# Minibinder variants against GldD

The target was the gliding motility lipoprotein GldD from Flavobacteriaceae.

Target sequence: MKLYHSVFILLLSFLGCREVIVPKPKAFLNLTYPDAIYQKTALELPFKFDKNKLAVVEGIQHKESSQSLNLNYPLIKAKLYLSYHPLDENLSRYVSETEFTTKNHAKVAHEVTEQKFENFRTNVFGKMYELTGPVASQCQFYVTDSSQHFLTGSLYFKVKPNYDSILPAVRYLQKDMIRLVESLEWKF

Starting binder: SELSDEELEELFQEIQQEIFQNRWDTFEEIGGDGEASDAALDDFIRAEDEAQFAYFDEMERRARQ

In silico complex, binder last:
């Protein structure tokens, strides 16, 4: 039988032998970031987009026909996790998965807002969710052409979020994620 | 074991809450800079993704019956 419990138990076993170090709160005290400089990606992915110079592409992985990668923002202590899935008459499943993840993160959120994307020129349609409060991910999106391509993105901070201290970083990265979606082009 | 759809959803919610709690416990233990923090984030992302796929795979299997 398939067991979620094996993965779950394995993850808990590695935390017992380290010293607690005083957090470095000034990692989120930088209220000024460089103006974004974008360059279209030339990656071997089924899509391309304008990538911020501050983002470092990491961990391109292939699992069957799906692909994932991180955009690591070292200066901002954040990662944008991108997950691509080719569709095979299963769009509703992937939309449901994305919305279920947002719902789980939203359990402790103060507010959840959503923004739609509809670009008929590029066939890019989807939603972005912004969650405020003590949530593990402050921003998530999905985009699709409804037939062949499904892309999700989730924003994570490497440090425990304190809402007031991360707000400038969230606003900066939200602009980046919007630029990503607005510049997105599917590759056949 | 043959959990109802509602019981399966409740089990998945409990698993996700434990994954989330482990994320916050890890933050408090190791802080936010360096290779250990990067690895912990990658582990959390993977755990959440794997649990979600497993839940939806089972729901899809039930829908085909």
């Amino acid at each position: 039988m398939k067991l979620y419990h094996s993965v779950f138990i394995l993850l808990l076993s590695f935390l017992g032998c380290r010293e607690v170090i005083v957090p470095k709160p000034k990692a989120f005290l930088n209220l000024t970031y460089p103006d974004a400089i974008y360059q279209k990606t030339a990656l071997e992915l089924p899509f391309k987009f304008d990538k911020n110079k501050l983002a470092v592409v990491e961990g391109i992985q292939h699992k069957e026909s799906s692909q994932s990668l991180n955009l690591n923002y070292p200066l901002i202590k954040a990662k944008l996790y991108l997950s691509y899935h080719p569709l095979d008459e299963n769009l509703s499943r992937y939309v449901s998965e994305t919305e279920f993840t947002t719902k789980n993160h939203a359990k402790v959120a103060h507010e959840v807002t959503e923004q739609k994307f509809e670009n008929f020129r590029t066939n890019v349609f989807g939603k972005m969710y912004e969650l405020t409060g003590p949530v593990a991910s402050q921003c998530q999106f999905y985009v699709t052409d409804s037939s062949q391509h499904f892309l999700t993105g989730s924003l994570y901070f490497k440090v425990k979020p304190n809402y007031d201290s991360i707000l400038p970083a969230v606003r900066y990265l939200q602009k980046d994620m919007i630029r990503l979606v607005e510049s997105l082009e599917w590759k056949f | 074991s043959e959990l109802s759809d509602e019981e399966l959803e409740e089990l998945f919610q409990e698993i996700q809450q434990e994954i989330f709690q482990n994320r916050w416990d890890t933050f408090e233990e190791i802080g936010g800079d360096g290779e250990a923090s990067d690895a912990a984030l990658d582990d959390f992302i993977r755990a959440e993704d794997e649990a979600q796929f497993a839940y939806f795979d089972e729901m899809e299997r039930r829908a085909r019956q």

All structures and binding outcomes here are computational predictions, and none was measured in an assay.

## The binder's helices and connecting loop

I15Y/E18I/S37W/D43Y ranked far lower than the starting binder, which served as the template. The variant could not be placed reliably on the target. Of the replaced residues, only S37 had made a steady contact, a hydrogen bond to the backbone of target K158. Tryptophan may have been too bulky there, but its effect could not be separated from the other mutations.

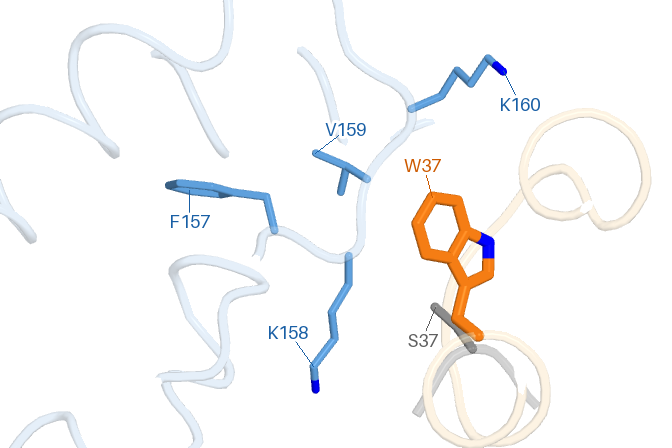
S37W near target F157, K158, V159 and K160, with the old side chain in gray, the new one in orange and target residues in blue. In every panel, a dashed line is a polar contact in that particular model; the text counts only contacts that most of the models share.

F44Y ranked about level with the template and was not kept. Binder F44 had rested against target A136 and Y156, whereas tyrosine found no lasting partner. The binder shifted, and gains such as binder L41 meeting target Y81 may have offset the losses.

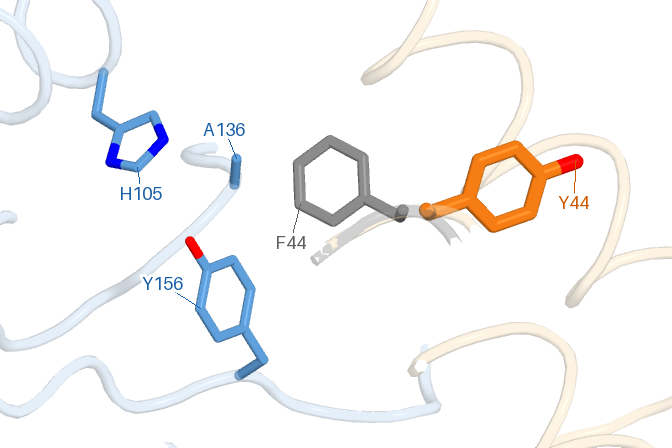
F44Y with target H105, A136 and Y156.

E18Q was expected to leave affinity essentially unchanged, and the template stayed. Neither side chain at this helix 1 position engaged the target steadily, which probably explains why removing the charge mattered little.

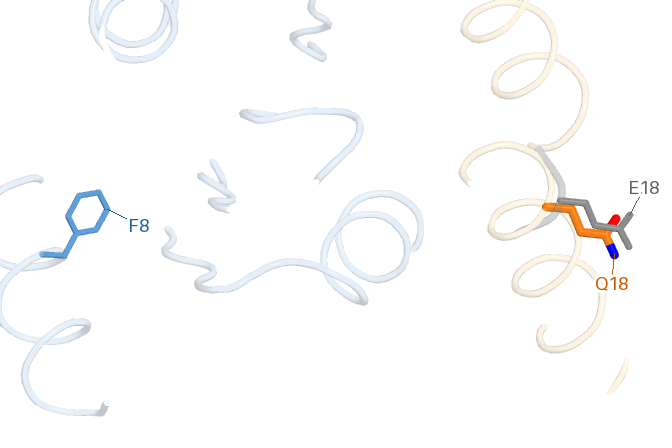
E18Q with target F8.

Q13Y/G31Y/D38V/F56H was expected to reduce affinity sharply, and it yielded no dependable model of the complex. In the template, binder D38 had formed a salt bridge with target K158, while binder Q13 and F56 both lay against target F100. Losing the acid or disturbing the cover over that ring could each have contributed.

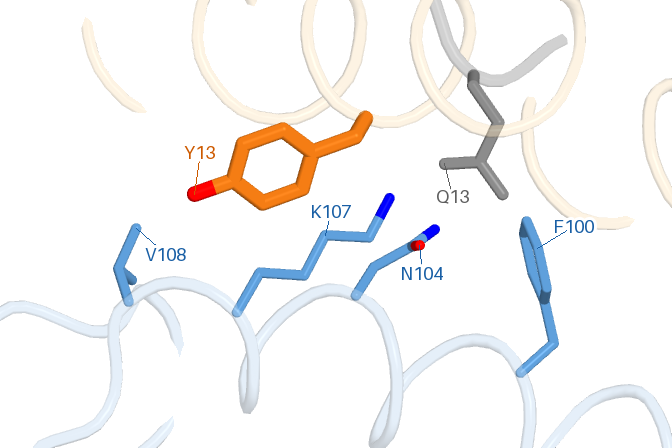
Q13Y with target F100, N104, K107 and V108.

E28V/D33Q/F56N/D57P ranked lower than the template. The replaced acids gave up their salt bridges to target K160, K77 and R93, respectively, and binder N56 lost the phenylalanine's contacts with target S96, E97 and F100. Proline may also have strained helix 2. The binder moved, and no single mutation could be blamed.

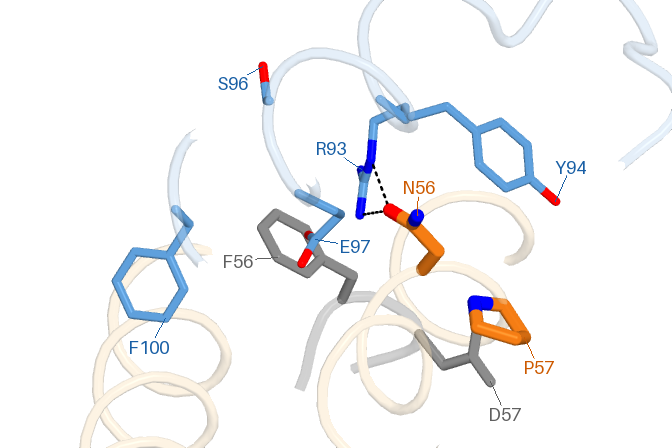
F56N/D57P with target R93, Y94, S96, E97 and F100.

I45L was expected to reduce affinity. Binder I45 had touched both Y81 and Y156 on the target's strands, but leucine reached only Y156. The binder also shifted, taking its F27 away from target V159, K160 and P161. Since both side chains are hydrophobic and equal in size, the branching of isoleucine probably fitted these tyrosines better.

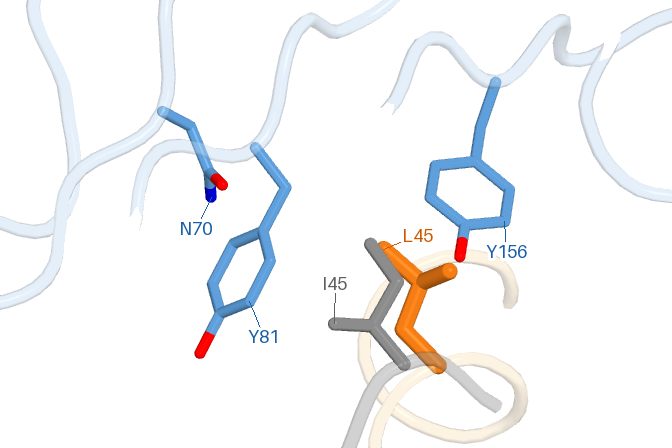
I45L with target N70, Y81 and Y156.

## Along helix 1

With E29W, the ranking stayed about where it was, and the template was retained. Although the binder's position changed, neither glutamate nor tryptophan held a contact with the target, so the large ring apparently added no useful surface.

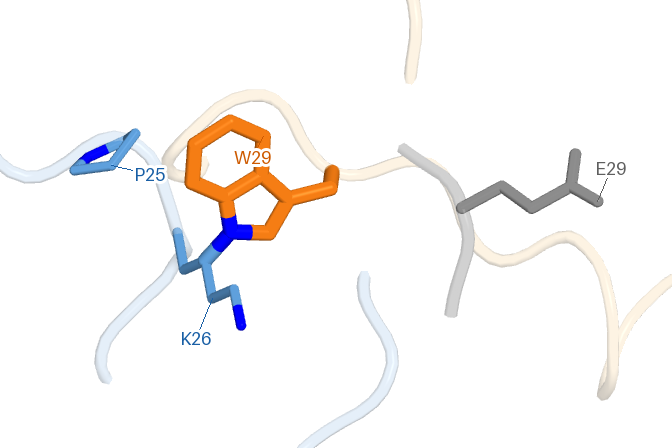
E29W with target P25 and K26, the old binder superimposed on the new pose.

E9G made no appreciable difference to predicted affinity and was not adopted. Binder E9 had leaned on target F100, and glycine gave that up. The contact seemed dispensable, perhaps because binder F12, Q13 and F56 also surrounded that ring.

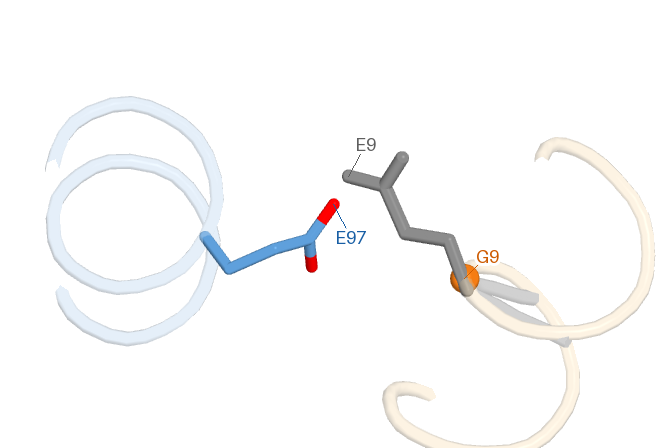
E9G with target E97, the old binder overlaid on the new pose.

W24F ranked alongside the template and did not replace it. Binder W24 had spanned target loop residues P134, V135, K160 and P161. Phenylalanine kept only P161 as the binder shifted, suggesting that a smaller aromatic ring could serve despite its shorter reach.

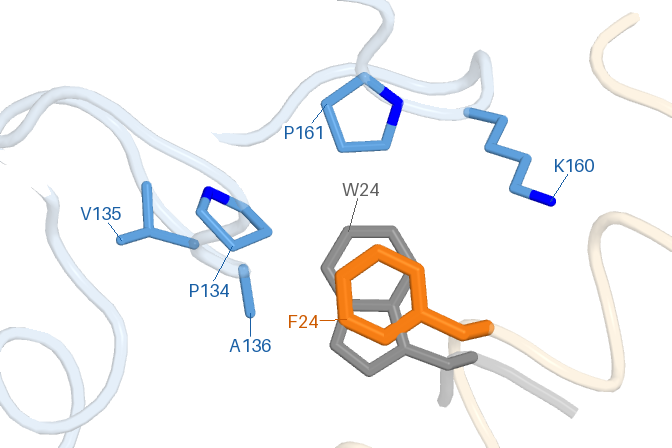
W24F with target P134, V135, A136, K160 and P161.

## Either side of the binder's loop

L41N ranked far lower, with no trustworthy placement on the target. Binder L41 had sat among target K79, Y156 and K158, where a tyrosine ring and the hydrocarbon stems of lysines offer a nonpolar surface. A polar amide was probably a poor match for it.

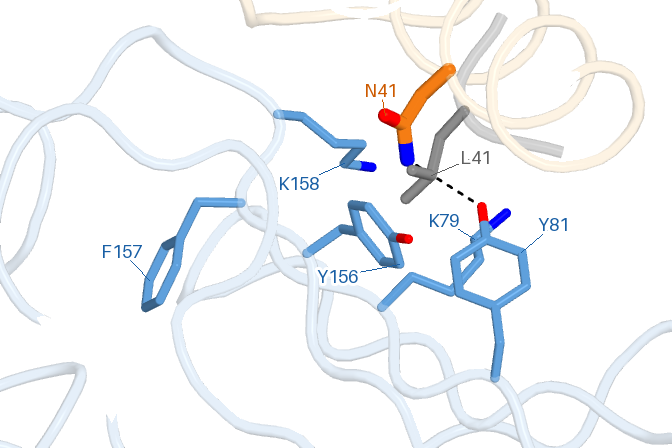
L41N with target K79, Y81, Y156, F157 and K158.

D38T was expected to reduce affinity greatly, and the binding arrangement became uncertain. Binder D38 had lain against target K158 and paired with its charge, which neutral threonine cannot do. The acid therefore appeared important, consistent with the earlier variant containing D38V, though both replacements also branch near the backbone and may have weakened the helix.

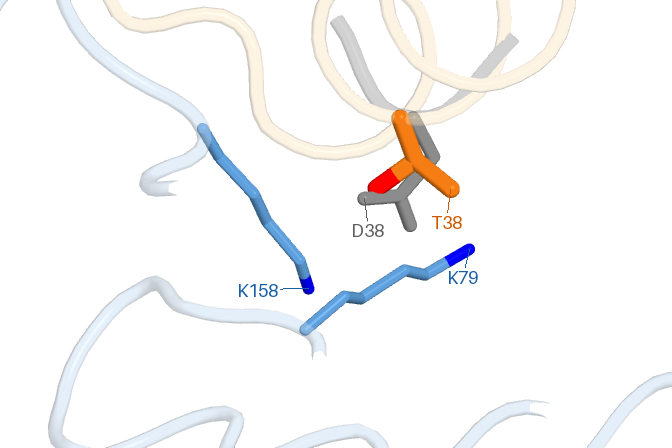
D38T with target K79 and K158.

N22D left the ranking much the same and was not carried forward. Neither residue had a steady partner on the target, so the added negative charge presumably had nothing to pair with.

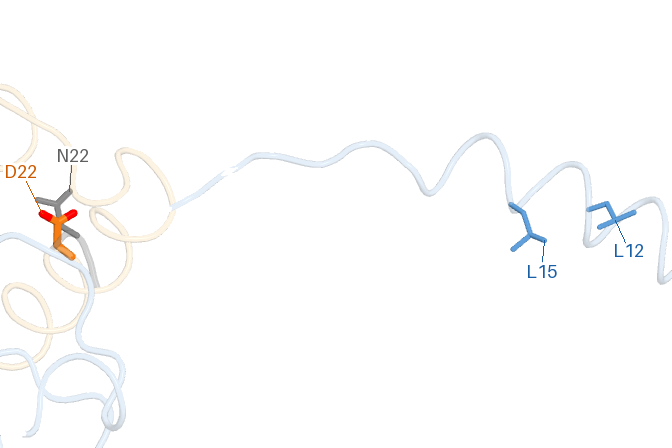
N22D with target L12 and L15.

## Helix 2 against the target's helical face

F53K ranked higher and became the template. Binder F53 had contacted target H85 and E97, whereas lysine only grazed target R93. Elsewhere, binder D33 gained a salt bridge with target K158, and binder F44 reached target H105. Those additions may have helped, but the lysine's own contacts did not explain the result.

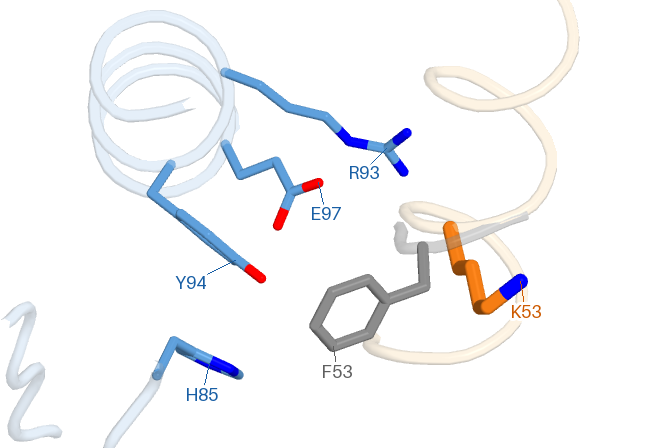
F53K with target H85, R93, Y94 and E97.

Added to that template, Q52V was expected to enhance affinity greatly and was carried forward. Binder Q52 had touched target E97 and hydrogen-bonded to target T101. Valine lost the bond but stayed against E97 and reached target F100, which binder F12 also came to contact. Nonpolar cover for that ring was apparently worth more than the hydrogen bond.

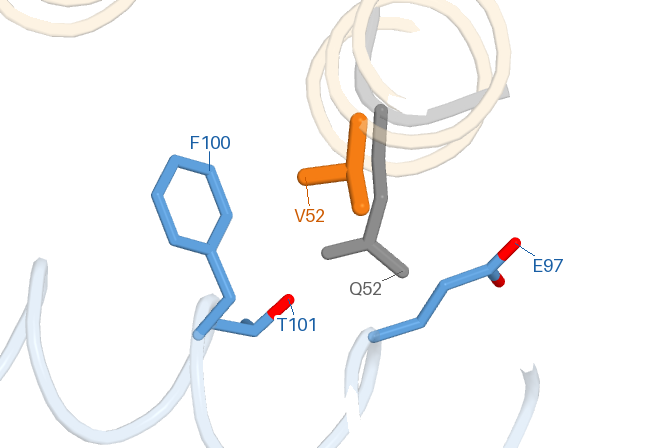
Q52V with target E97, F100 and T101.

## The target's K158–P161 loop and neighboring surfaces

W24L ranked lower than the Q52V/F53K template. In that template, binder W24 had lain against target P134, V135 and A136, while leucine met target K160 and P161 instead. The binder shifted, and its R23 lost a hydrogen bond to the backbone of target F157. Given the tolerance of W24F on the earlier template, this position seemed to prefer an aromatic ring.

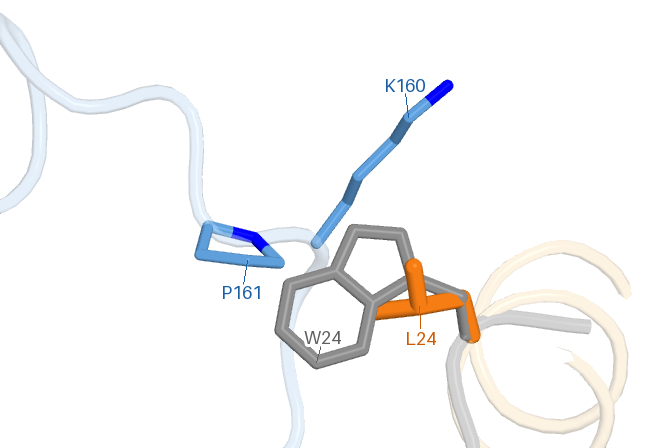
W24L with target K160 and P161, the old binder superimposed on the new pose.

Q16M/F27L/L41F/Y55F was expected to reduce affinity. Binder M16 extended its reach from target N104 to F100 and T101, and binder F55 stayed on target F100. Binder L27 merely brushed target K158, where phenylalanine had covered V159, K160 and P161. Binder F41 left target K79 and spread over Y81, Y156, F157 and K158, and the binder's R23 hydrogen bond was lost. The larger residue at position 41 may have displaced the binder, but it was not tested alone.

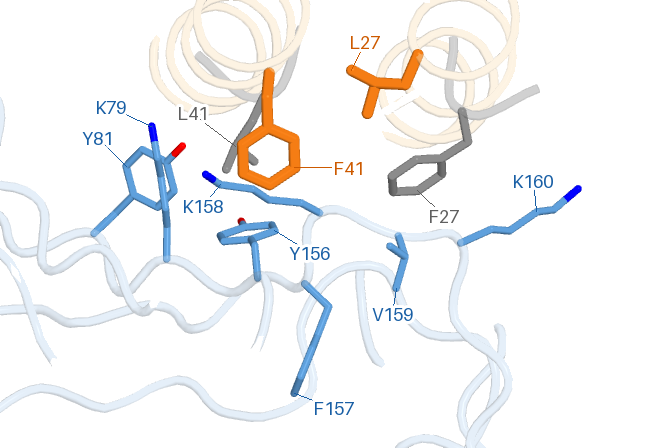
L41F and F27L with target K79, Y81 and Y156 through K160.

W24Q/F27E/D33Y/I45M ranked far below the template. Binder Q24 and E27 only skimmed the target loops that the aromatic rings had covered. Binder Y33 touched target K77 in place of the salt bridge to K158, while binder M45 still met target Y81 and Y156. Putting polar groups against a valine- and proline-rich surface was a plausible cause, although the mutations were not separated.

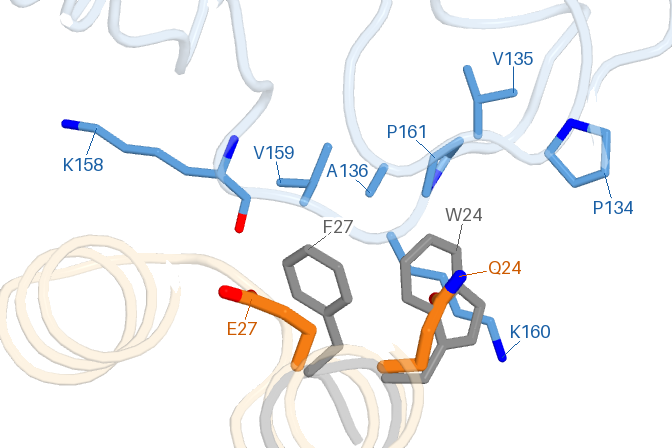
W24Q/F27E with target P134 through A136 and K158 through P161.

Q16L/F27L/G32D/D42T was expected to enhance affinity and became the template. Binder L16 added target F100 to its contact with N104, and binder L27 held target V159 and K160. Binder D32 formed a salt bridge with target K77 as binder D33 lost its own with K158, and binder position 42 had no steady partner before or after. In the shifted complex, binder E9 paired with target K103. That pairing and F27L had both appeared in a lower-ranked variant, so neither ensured improvement, and no mutation could be credited alone.

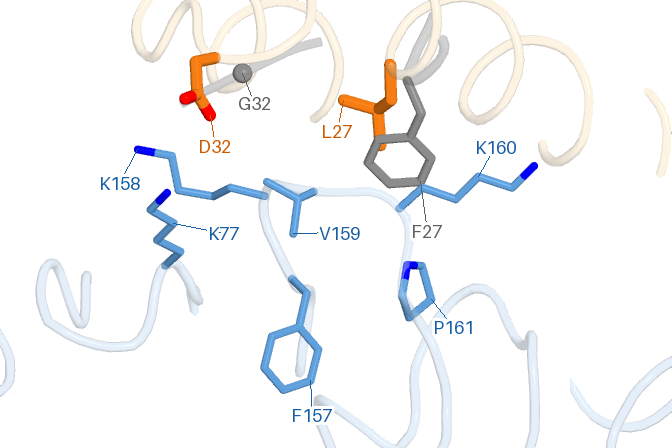
F27L/G32D with target K77 and F157 through P161.

## The whole interface

The best design overall carried Q16L/F27L/G32D/D42T/Q52V/F53K and ranked far higher than the starting binder, with a confidently predicted interface.

Final binder: SELSDEELEELFQEILQEIFQNRWDTLEEIGDDGEASDAALTDFIRAEDEAVKAYFDEMERRARQ

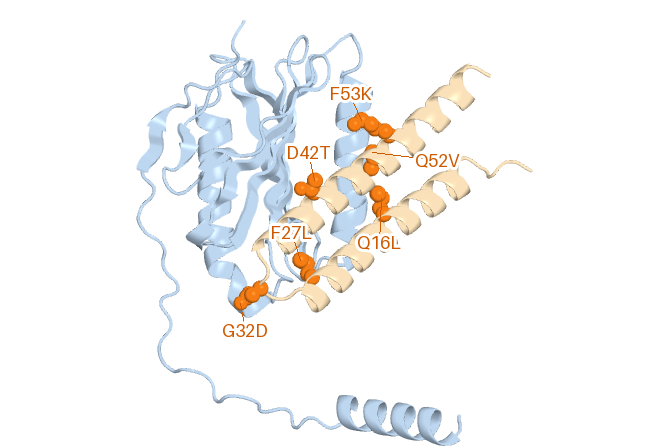
The final complex, with the target in pale blue, the binder in pale orange and side chains that differ from the start as orange spheres.

The predictions favored a binder that surrounded target F100 with hydrophobic side chains, here F12, L16, V52, Y55 and F56, with the clearest evidence for valine at position 52. Against the target's strands around Y81 and Y156, they favored leucine at binder position 41 and isoleucine at 45. The target's loops were best matched by an aromatic ring at binder position 24 and, less certainly, a hydrophobic residue at 27.

Around these patches, the favored design set acids against the target's basic residues. Binder D38, paired with target K79 and K158, had the strongest support, while binder E28 met target K160, D32 met target K77, and D57 and E60 met target R93. Binder R23 and S37 added hydrogen bonds to the target's backbone.

The predictions argued against asparagine at binder position 41, threonine at 38, and leucine at 24 or 45. They also disfavored combinations that removed several salt bridges or made both 24 and 27 polar. The mutations tried at binder positions 18, 22 and 29, which had no steady target partner, offered no predicted benefit.